# Nanobody designs against a Se/S carrier protein-like domain-containing protein from Bacillota

Target sequence: MTLYIKVGSITNAQRSQRSLRQKGYKSIIKKLENPSPQDGCGYMVVVNTYTEEPISILIKEGIQIRGVERK

Starting nanobody, numbered sequentially along the chain: QVQLQESGGGLEQPGGSLRLSCATSGVSIGGNYIGWYRQAPGKQRELVATFSSNGRTEYADFVEGRFTISRDNAKNTVYLQMNGLRPEDTAVYYCHALLILRSGTSNDAYWGQGTQVTVSS

Modelled complex:
């Protein structure tokens, strides 16, 4: 299972990736290819995981999550 | 349409209690992240407490067991019981929903208008 976590800015994406790495999660940063008007220019963090723990980690770090998709 | 309406804020003394309510519409309170954030003047908005999509609760470390998040599915309402209030708890408290989809379209985050909690020394 793969989580696509929309975090807005590249700075938030980098913070997200760092925080996830500290908790043992590998992730990659991707730019939104077709952002909605609400998303604007934005970035997401992509994590392969079976749990929602990455979402909880980022919430506790104070990162504003704009949306999450699961594939 | 997703709508979140907070109530229950007010002025309280240190050590006092308040109960915040968030009436929800257009969203299931089960299966999504729904909970409370706060913003003090000059600070960034921060997590207080939330339900995760599987019904687990998450609390910020500063809560230190003083606050309890709960919900009433029949009323589509989420609550924050705040005990042991301190002056540093003074902030606008926001209800927040993060909708989670399994595939396809993007989720959006939703915020209420906020309710003021003031704890005077």
């Amino acid at each position: 299972m793969t989580l696509y976590i929309k975090v807005g800015s590249i700075t938030n994406a980098q913070r997200s990736q760092r925080s996830l790495r500290q908790k043992g999660y590998k992730s990659i940063i991707k730019k939104l290819e077709n952002p909605s008007p609400q998303d604007g220019c934005g970035y997401m963090v992509v994590v392969n995981t079976y749990t929602e723990e990455p979402i909880s980690i980022l919430i506790k770090e104070g990162i504003q999550i704009r949306g999450v998709e699961r594939k | 349409q997703v709508q979140l309406q907070e109530s229950g804020g007010g002025l309280e003394q240190p050590g006092g209690s308040l109960r915040l309510s968030c009436a929800t519409s257009g969203v299931s309170i089960g299966g999504n992240y729904i909970g409370w954030y706060r913003q003090a003047p000059g600070k960034q908005r921060e997590l207080v407490a939330t339900f995760s999509s599987n019904g687990r609760t998450e609390y910020a470390d500063f809560v230190e067991g003083r606050f309890t998040i709960s919900r009433d599915n029949a009323k589509n309402t989420v609550y924050l019981q705040m005990n042991g209030l301190r002056p540093e708890d003074t902030a606008v408290y926001y209800c927040h929903a993060l909708l989670i989809l399994r595939s396809g379209t993007s989720n959006d985050a939703y915020w209420g208008q906020g309710t003021q909690v003031t704890v005077s020394s």

All structures and effects described here are predictions, and none comes from a binding measurement.

## N to S at position 54, G to L at position 104

This pair of edits, in CDR2 and CDR3 respectively, is predicted to strengthen binding greatly and gives the new working design. N54 has no steady contact, whereas S54 hydrogen bonds to target E52, a helix residue that also gains bonds from binder S52, S53 and R56. G104 only grazes target E69, but L104 bonds to it through the backbone and packs against it and target K71. Either edit could account for the gain.

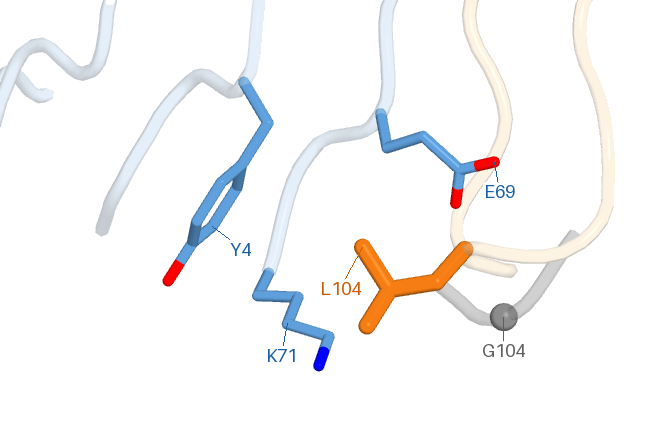
G to L at position 104 near target Y4, E69 and K71, with the old side chain gray, the new one orange and target residues blue. Here and below, any dashes link polar atoms that lie close in one sampled model; some don't hold up in repeat predictions, and the text doesn't count them.

## Y to V at position 33, N to G at position 107

Shrinking these CDR1 and CDR3 residues is expected to make a much weaker binder, with no reliable pose. In the working design, Y33 lies against target E52, I55 and I59 and hydrogen bonds to target S56 and the E52 backbone. N107 bonds to target D39 and packs against target R66. The smaller residues probably cannot replace these contacts.

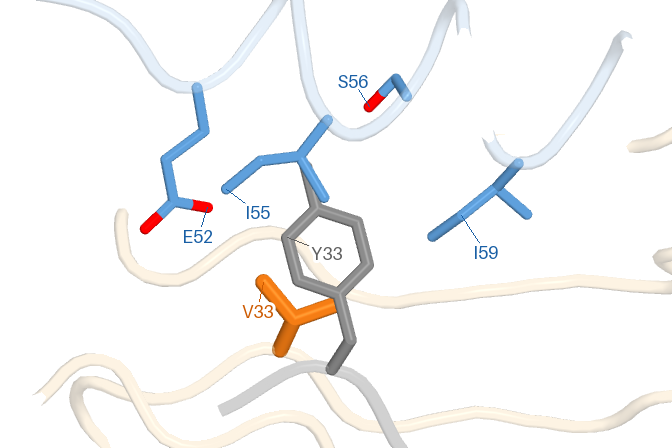
Y to V at position 33, with target E52, I55, S56 and I59.

## Y to F at position 33, S to D at position 106

The design ranks worse with these CDR1 and CDR3 edits. F33 preserves the ring's packing on the target helix but, lacking a hydroxyl, loses both hydrogen bonds. D106 gives up the backbone bond from S106 to target K6 and hardly contacts that lysine despite its opposite charge. Either loss could matter.

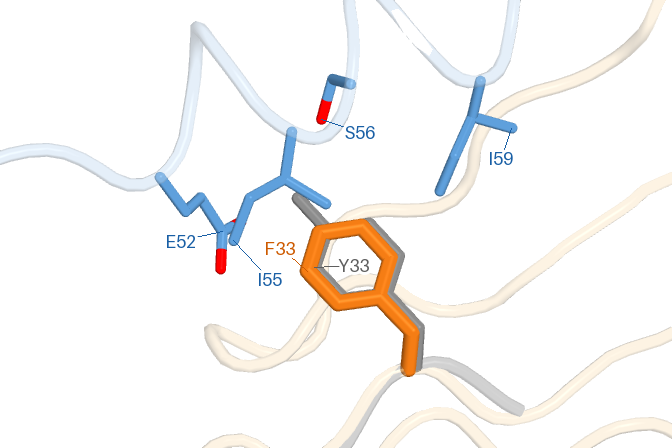
Y to F at position 33, with target E52, I55, S56 and I59.

## I to Y at position 100, R to K at position 102

Together these CDR3 edits are predicted to diminish binding sharply. Y100 keeps the packing on target I55 and V68 and adds R70, while K102 loses a marginal contact. Binder L104 gains a backbone bond to target K6, but L101 loses its backbone pairing with target R70, and Y33 its bond to the target E52 backbone. The larger ring may push the loop out of position.

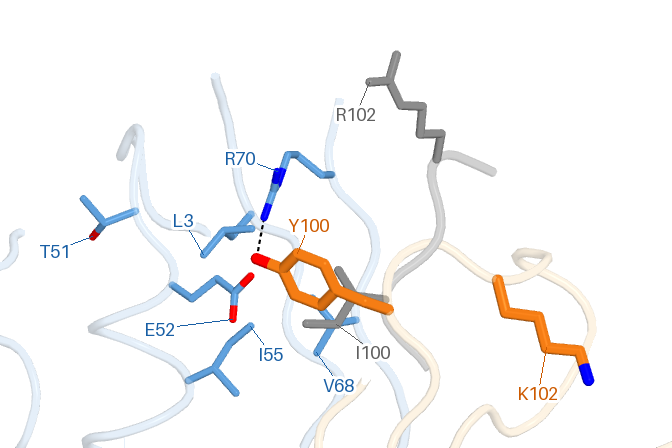
I to Y at position 100 and R to K at position 102, with target L3, T51, E52, I55, V68 and R70.

## S to K at position 53

This single CDR2 edit is predicted to weaken binding severely, leaving no dependable pose. S53 hydrogen bonds to target E52 through both side chain and backbone. Lysine offers a complementary charge, but it is probably too long for a site where serine sits so close to the acid.

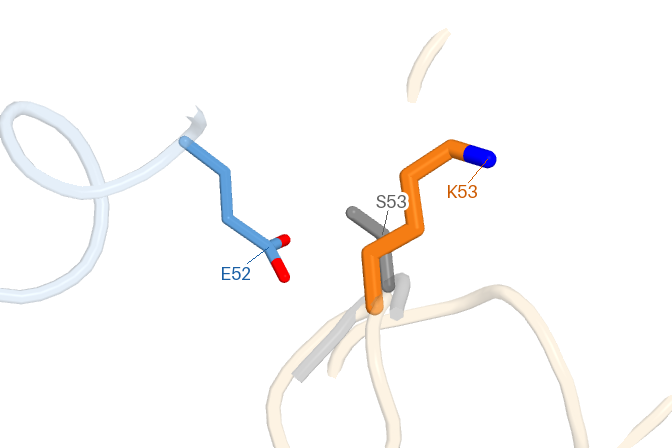
S to K at position 53, beside target E52.

## L to R at position 104

With arginine at this CDR3 position, the design ranks about the same, and L104 stays. R104 keeps the backbone bond and packing with target E69 but loses the packing on K71. At target K6, a salt bridge from binder D108 replaces the bond from S106. Arginine's long hydrocarbon stem may stand in for leucine.

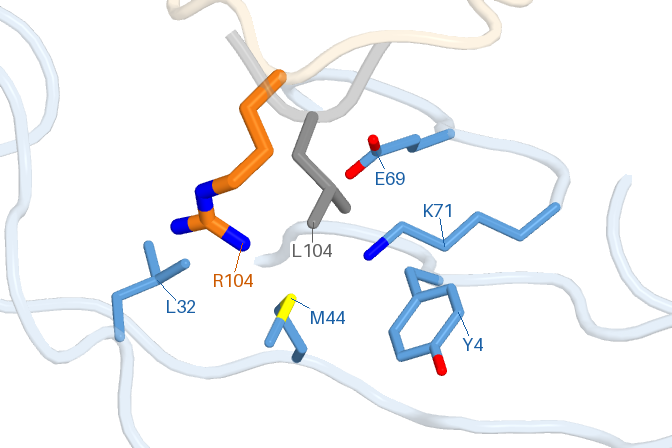
L to R at position 104, with target Y4, L32, M44, E69 and K71.

## S to K at position 52, L to K at position 98

A far weaker binder is expected from these lysines in CDR2 and CDR3, and the model finds no convincing pose. Binder S52 normally hydrogen bonds to target E52, while L98 rests on target I65, G67 and V68. One lysine may crowd the serine cluster, and the other would bring a charge onto a nonpolar patch.

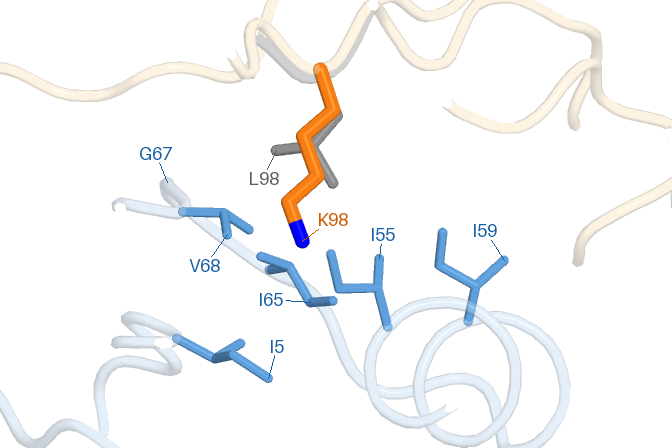
L to K at position 98, laid onto the earlier design's pose, with target I5, I55, I59, I65, G67 and V68.

## R to T at position 102

Threonine at this CDR3 position is predicted to boost binding and joins the working design. Both residues only brush target E69 and R70, and binder I100 loses its packing on target I55, so no new contact explains the gain. Removing a positive charge near target R70 may relieve repulsion.

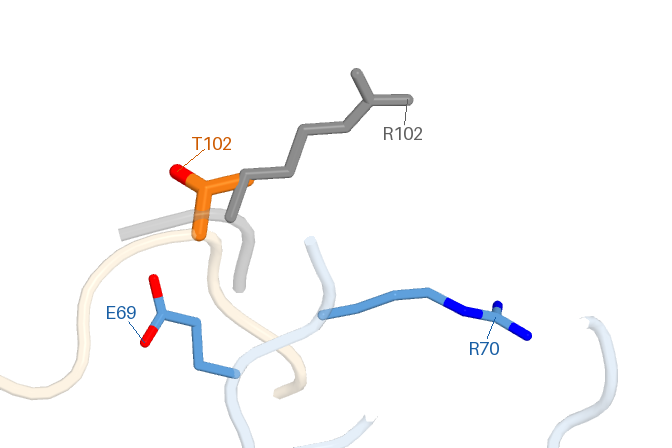
R to T at position 102, with target E69 and R70.

## T to Y at position 105

This CDR3 edit ranks worse. T105 lightly touches target K6 and S36, whereas Y105 finds no steady partner. Binder I100 regains target I55, but binder E58 stops packing against target S56. These small shifts do not clearly explain the decline.

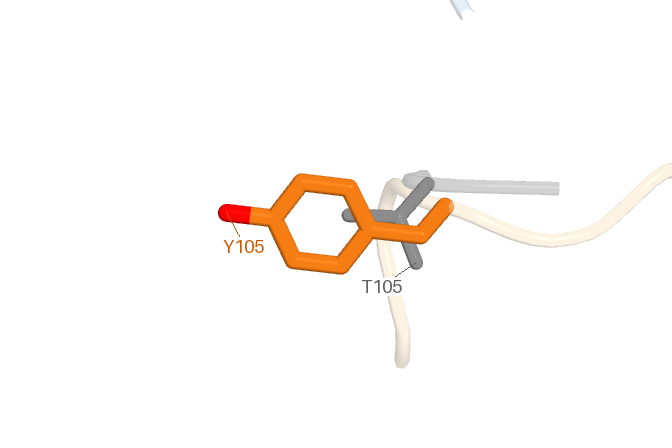
Y replacing T at position 105, with no target residue close enough to draw.

## S to T at position 53, L to I at position 101

These conservative CDR2 and CDR3 edits are predicted to weaken binding greatly. T53 retains the bonds to target E52 and adds packing, and I101 retains the backbone pairing with target V68 and R70. Only the bond from binder Y33 to the target E52 backbone disappears, so the contacts leave a drop this large unexplained.

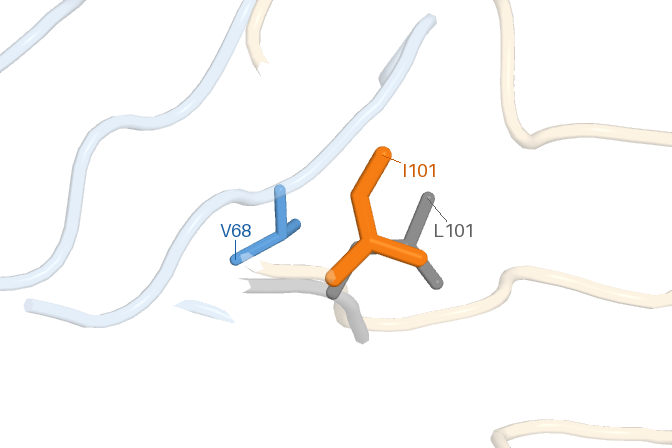
L to I at position 101, beside target V68.

## S to R at position 103, A to F at position 109

With both CDR3 edits the nanobody is expected to be a stronger binder, and it becomes the working design. R103, like serine, scarcely reaches target E69. F109 packs against target R66 as alanine does, and its ring may cover more of the arginine, though neither edit is tested alone.

Elsewhere, binder T105 takes over the backbone bond to target K6 from S106, and D108 gains a salt bridge to K6 and packing on target G67. Binder Y33 loses its bond to the target E52 backbone, and E58 its packing on target S56.

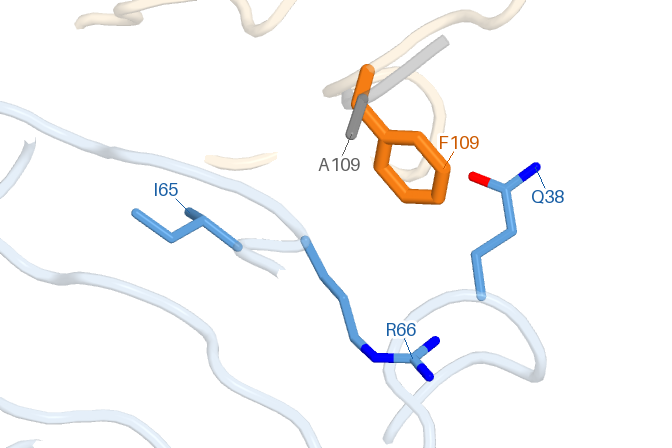
A to F at position 109, with target Q38, I65 and R66.

## Y to R at position 33, L to I at position 99

Predicted binding is greatly diminished by these CDR1 and CDR3 edits, and no reliable pose emerges. L99 has only a slight contact with target V68, whereas Y33 covers target I55 and I59 and bonds to S56. Putting a charge in place of that ring is the likelier cause.

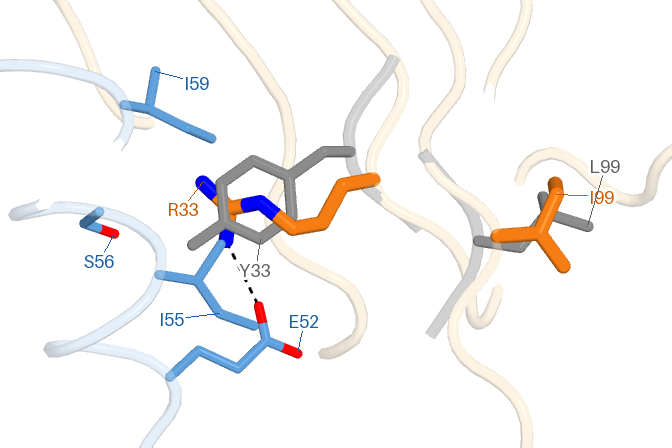
Y to R at position 33 and L to I at position 99, with target E52, I55, S56 and I59.

## R to K at position 56, S to V at position 106

These CDR2 and CDR3 edits leave predicted binding essentially unchanged and are not kept. In this comparison, binder R56 and K56 both just graze target E52. V106 trades a faint contact with target Q38 for packing on S36, with no evident benefit.

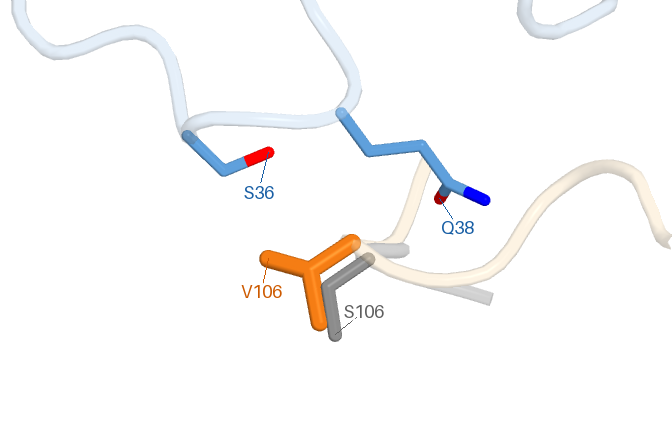
S to V at position 106, with target S36 and Q38.

## R to Y at position 103, D to W at position 108

The design with these two CDR3 aromatics ranks far worse. Y103 remains at the fringe of target E69. W108 packs against target K6, D39 and G67 but gives up the salt bridge to K6, and binder T105 loses its bond to that lysine too. Tryptophan's bulk may disturb the loop.

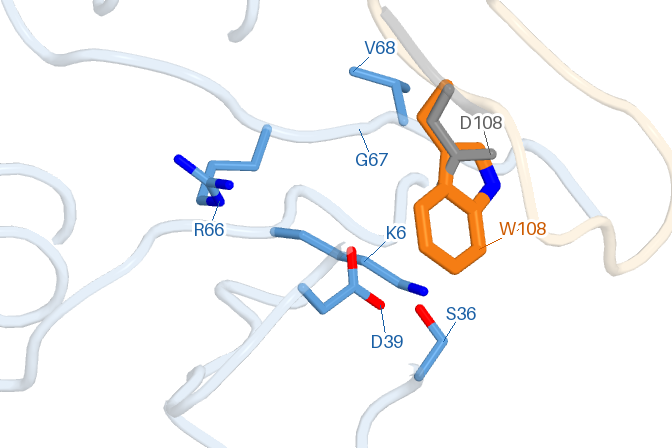
D to W at position 108, with target K6, S36, D39, R66, G67 and V68.

## S to K at position 53, L to I at position 104

This CDR2 and CDR3 combination is expected to be a much weaker binder and has no credible pose. S53 normally bonds to target E52, and L104 by now lies across target K6, G67, V68 and E69. K53 alone already has a similar effect, so little can be learned about I104.

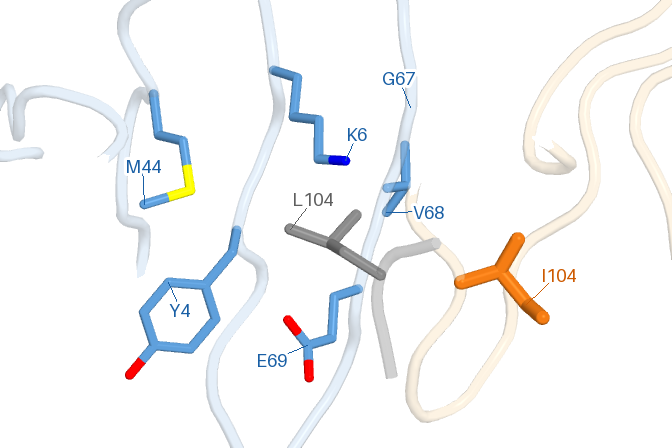
L to I at position 104, with target Y4, K6, M44, G67, V68 and E69.

## L to I at position 104, T to G at position 105

Editing these CDR3 neighbors is predicted to weaken binding substantially. I104 still contacts target E69 but shifts from K6, G67 and V68 toward target Y4 and L32. G105 loses the backbone bond to target K6. Isoleucine's branching, glycine's flexibility or both may unseat this part of the loop.

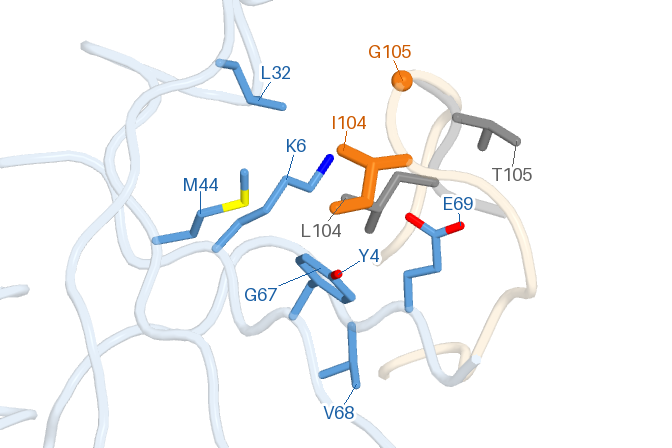
L to I at position 104 and T to G at position 105, with target Y4, K6, L32, M44, G67, V68 and E69.

## L to V at position 101, S to G at position 106

These smaller CDR3 residues are predicted to strengthen binding, and both enter the working design. V101 preserves the backbone pairing with target V68 and R70, while G106 loses a faint contact with target Q38. Binder T105 and D108 lose their bonds to target K6, and D108 also leaves target G67. The contacts do not explain the gain, but they suggest that those bonds are dispensable.

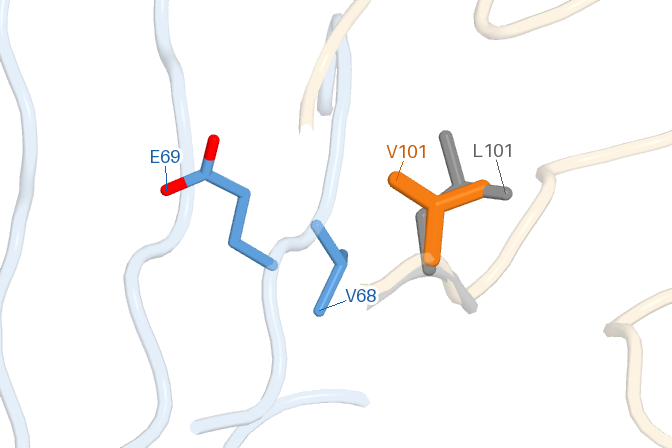
L to V at position 101, with target V68 and E69.

## E to Y at position 58, L to R at position 98

This CDR2 and CDR3 pair ranks far worse and yields no trustworthy pose. Binder E58 normally hydrogen bonds to target S56, and L98 sits on target I65, G67 and V68. As with lysine earlier, a charge at position 98 probably suits that nonpolar patch poorly, although Y58 may contribute.

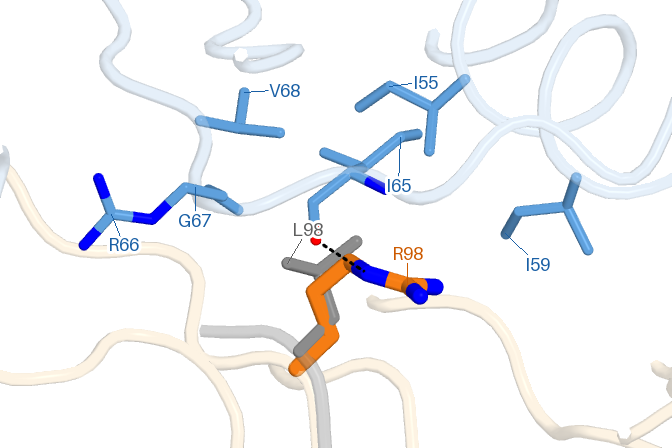
L to R at position 98, with target I55, I59, I65, R66, G67 and V68.

## E to F at position 58

Little change in binding is expected from this CDR2 edit, so E58 stays. F58 packs against target S56 instead of hydrogen bonding to it, and binder R56 loses its salt bridge to target E52. The position appears to tolerate a ring without profiting from it.

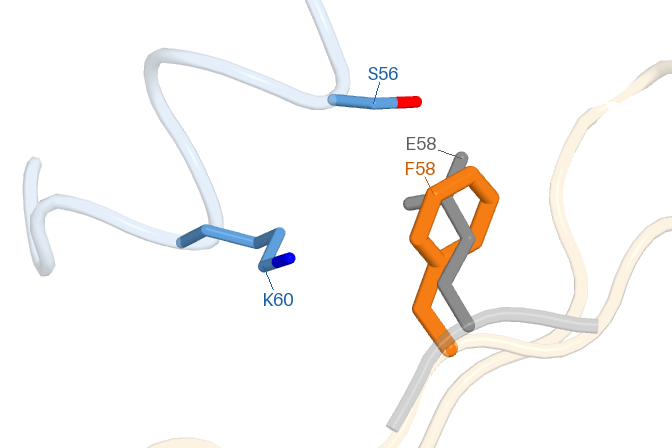
E to F at position 58, with target S56 and K60.

## The final design

The best design overall carries S54, V101, T102, R103, L104, G106 and F109. It ranks far better than the start, and its interface is predicted with confidence.

Final sequence: QVQLQESGGGLEQPGGSLRLSCATSGVSIGGNYIGWYRQAPGKQRELVATFSSSGRTEYADFVEGRFTISRDNAKNTVYLQMNGLRPEDTAVYYCHALLIVTRLTGNDFYWGQGTQVTVSS

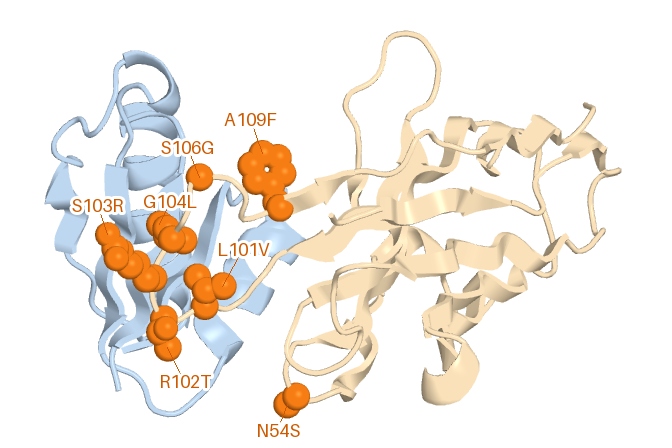
The final complex, with the target pale blue, the binder pale orange and side chains that differ from the start as orange spheres.

## What this target wants from a binder

On the target helix, the predictions favor serines at binder positions 52, 53 and 54 around target E52, with binder R56 adding a salt bridge. They also favor Y33, whose ring joins framework L47 on target I59 and also covers I55, while its hydroxyl bonds to target S56.

Along the target strand from R66 to R70, they favor nonpolar L98, I100, L104 and F109, with the V101 backbone paired to target V68 and R70. Position 104 also tolerates arginine, and uncharged threonine is preferred to arginine at 102.

The clearest single edits to avoid are lysine at 53 and, less severely, tyrosine at 105. Paired edits also argue against replacing Y33, placing a positive charge at 52 or 98, putting a bulky ring at 100 or 108, or using isoleucine at 104, though their individual effects remain uncertain.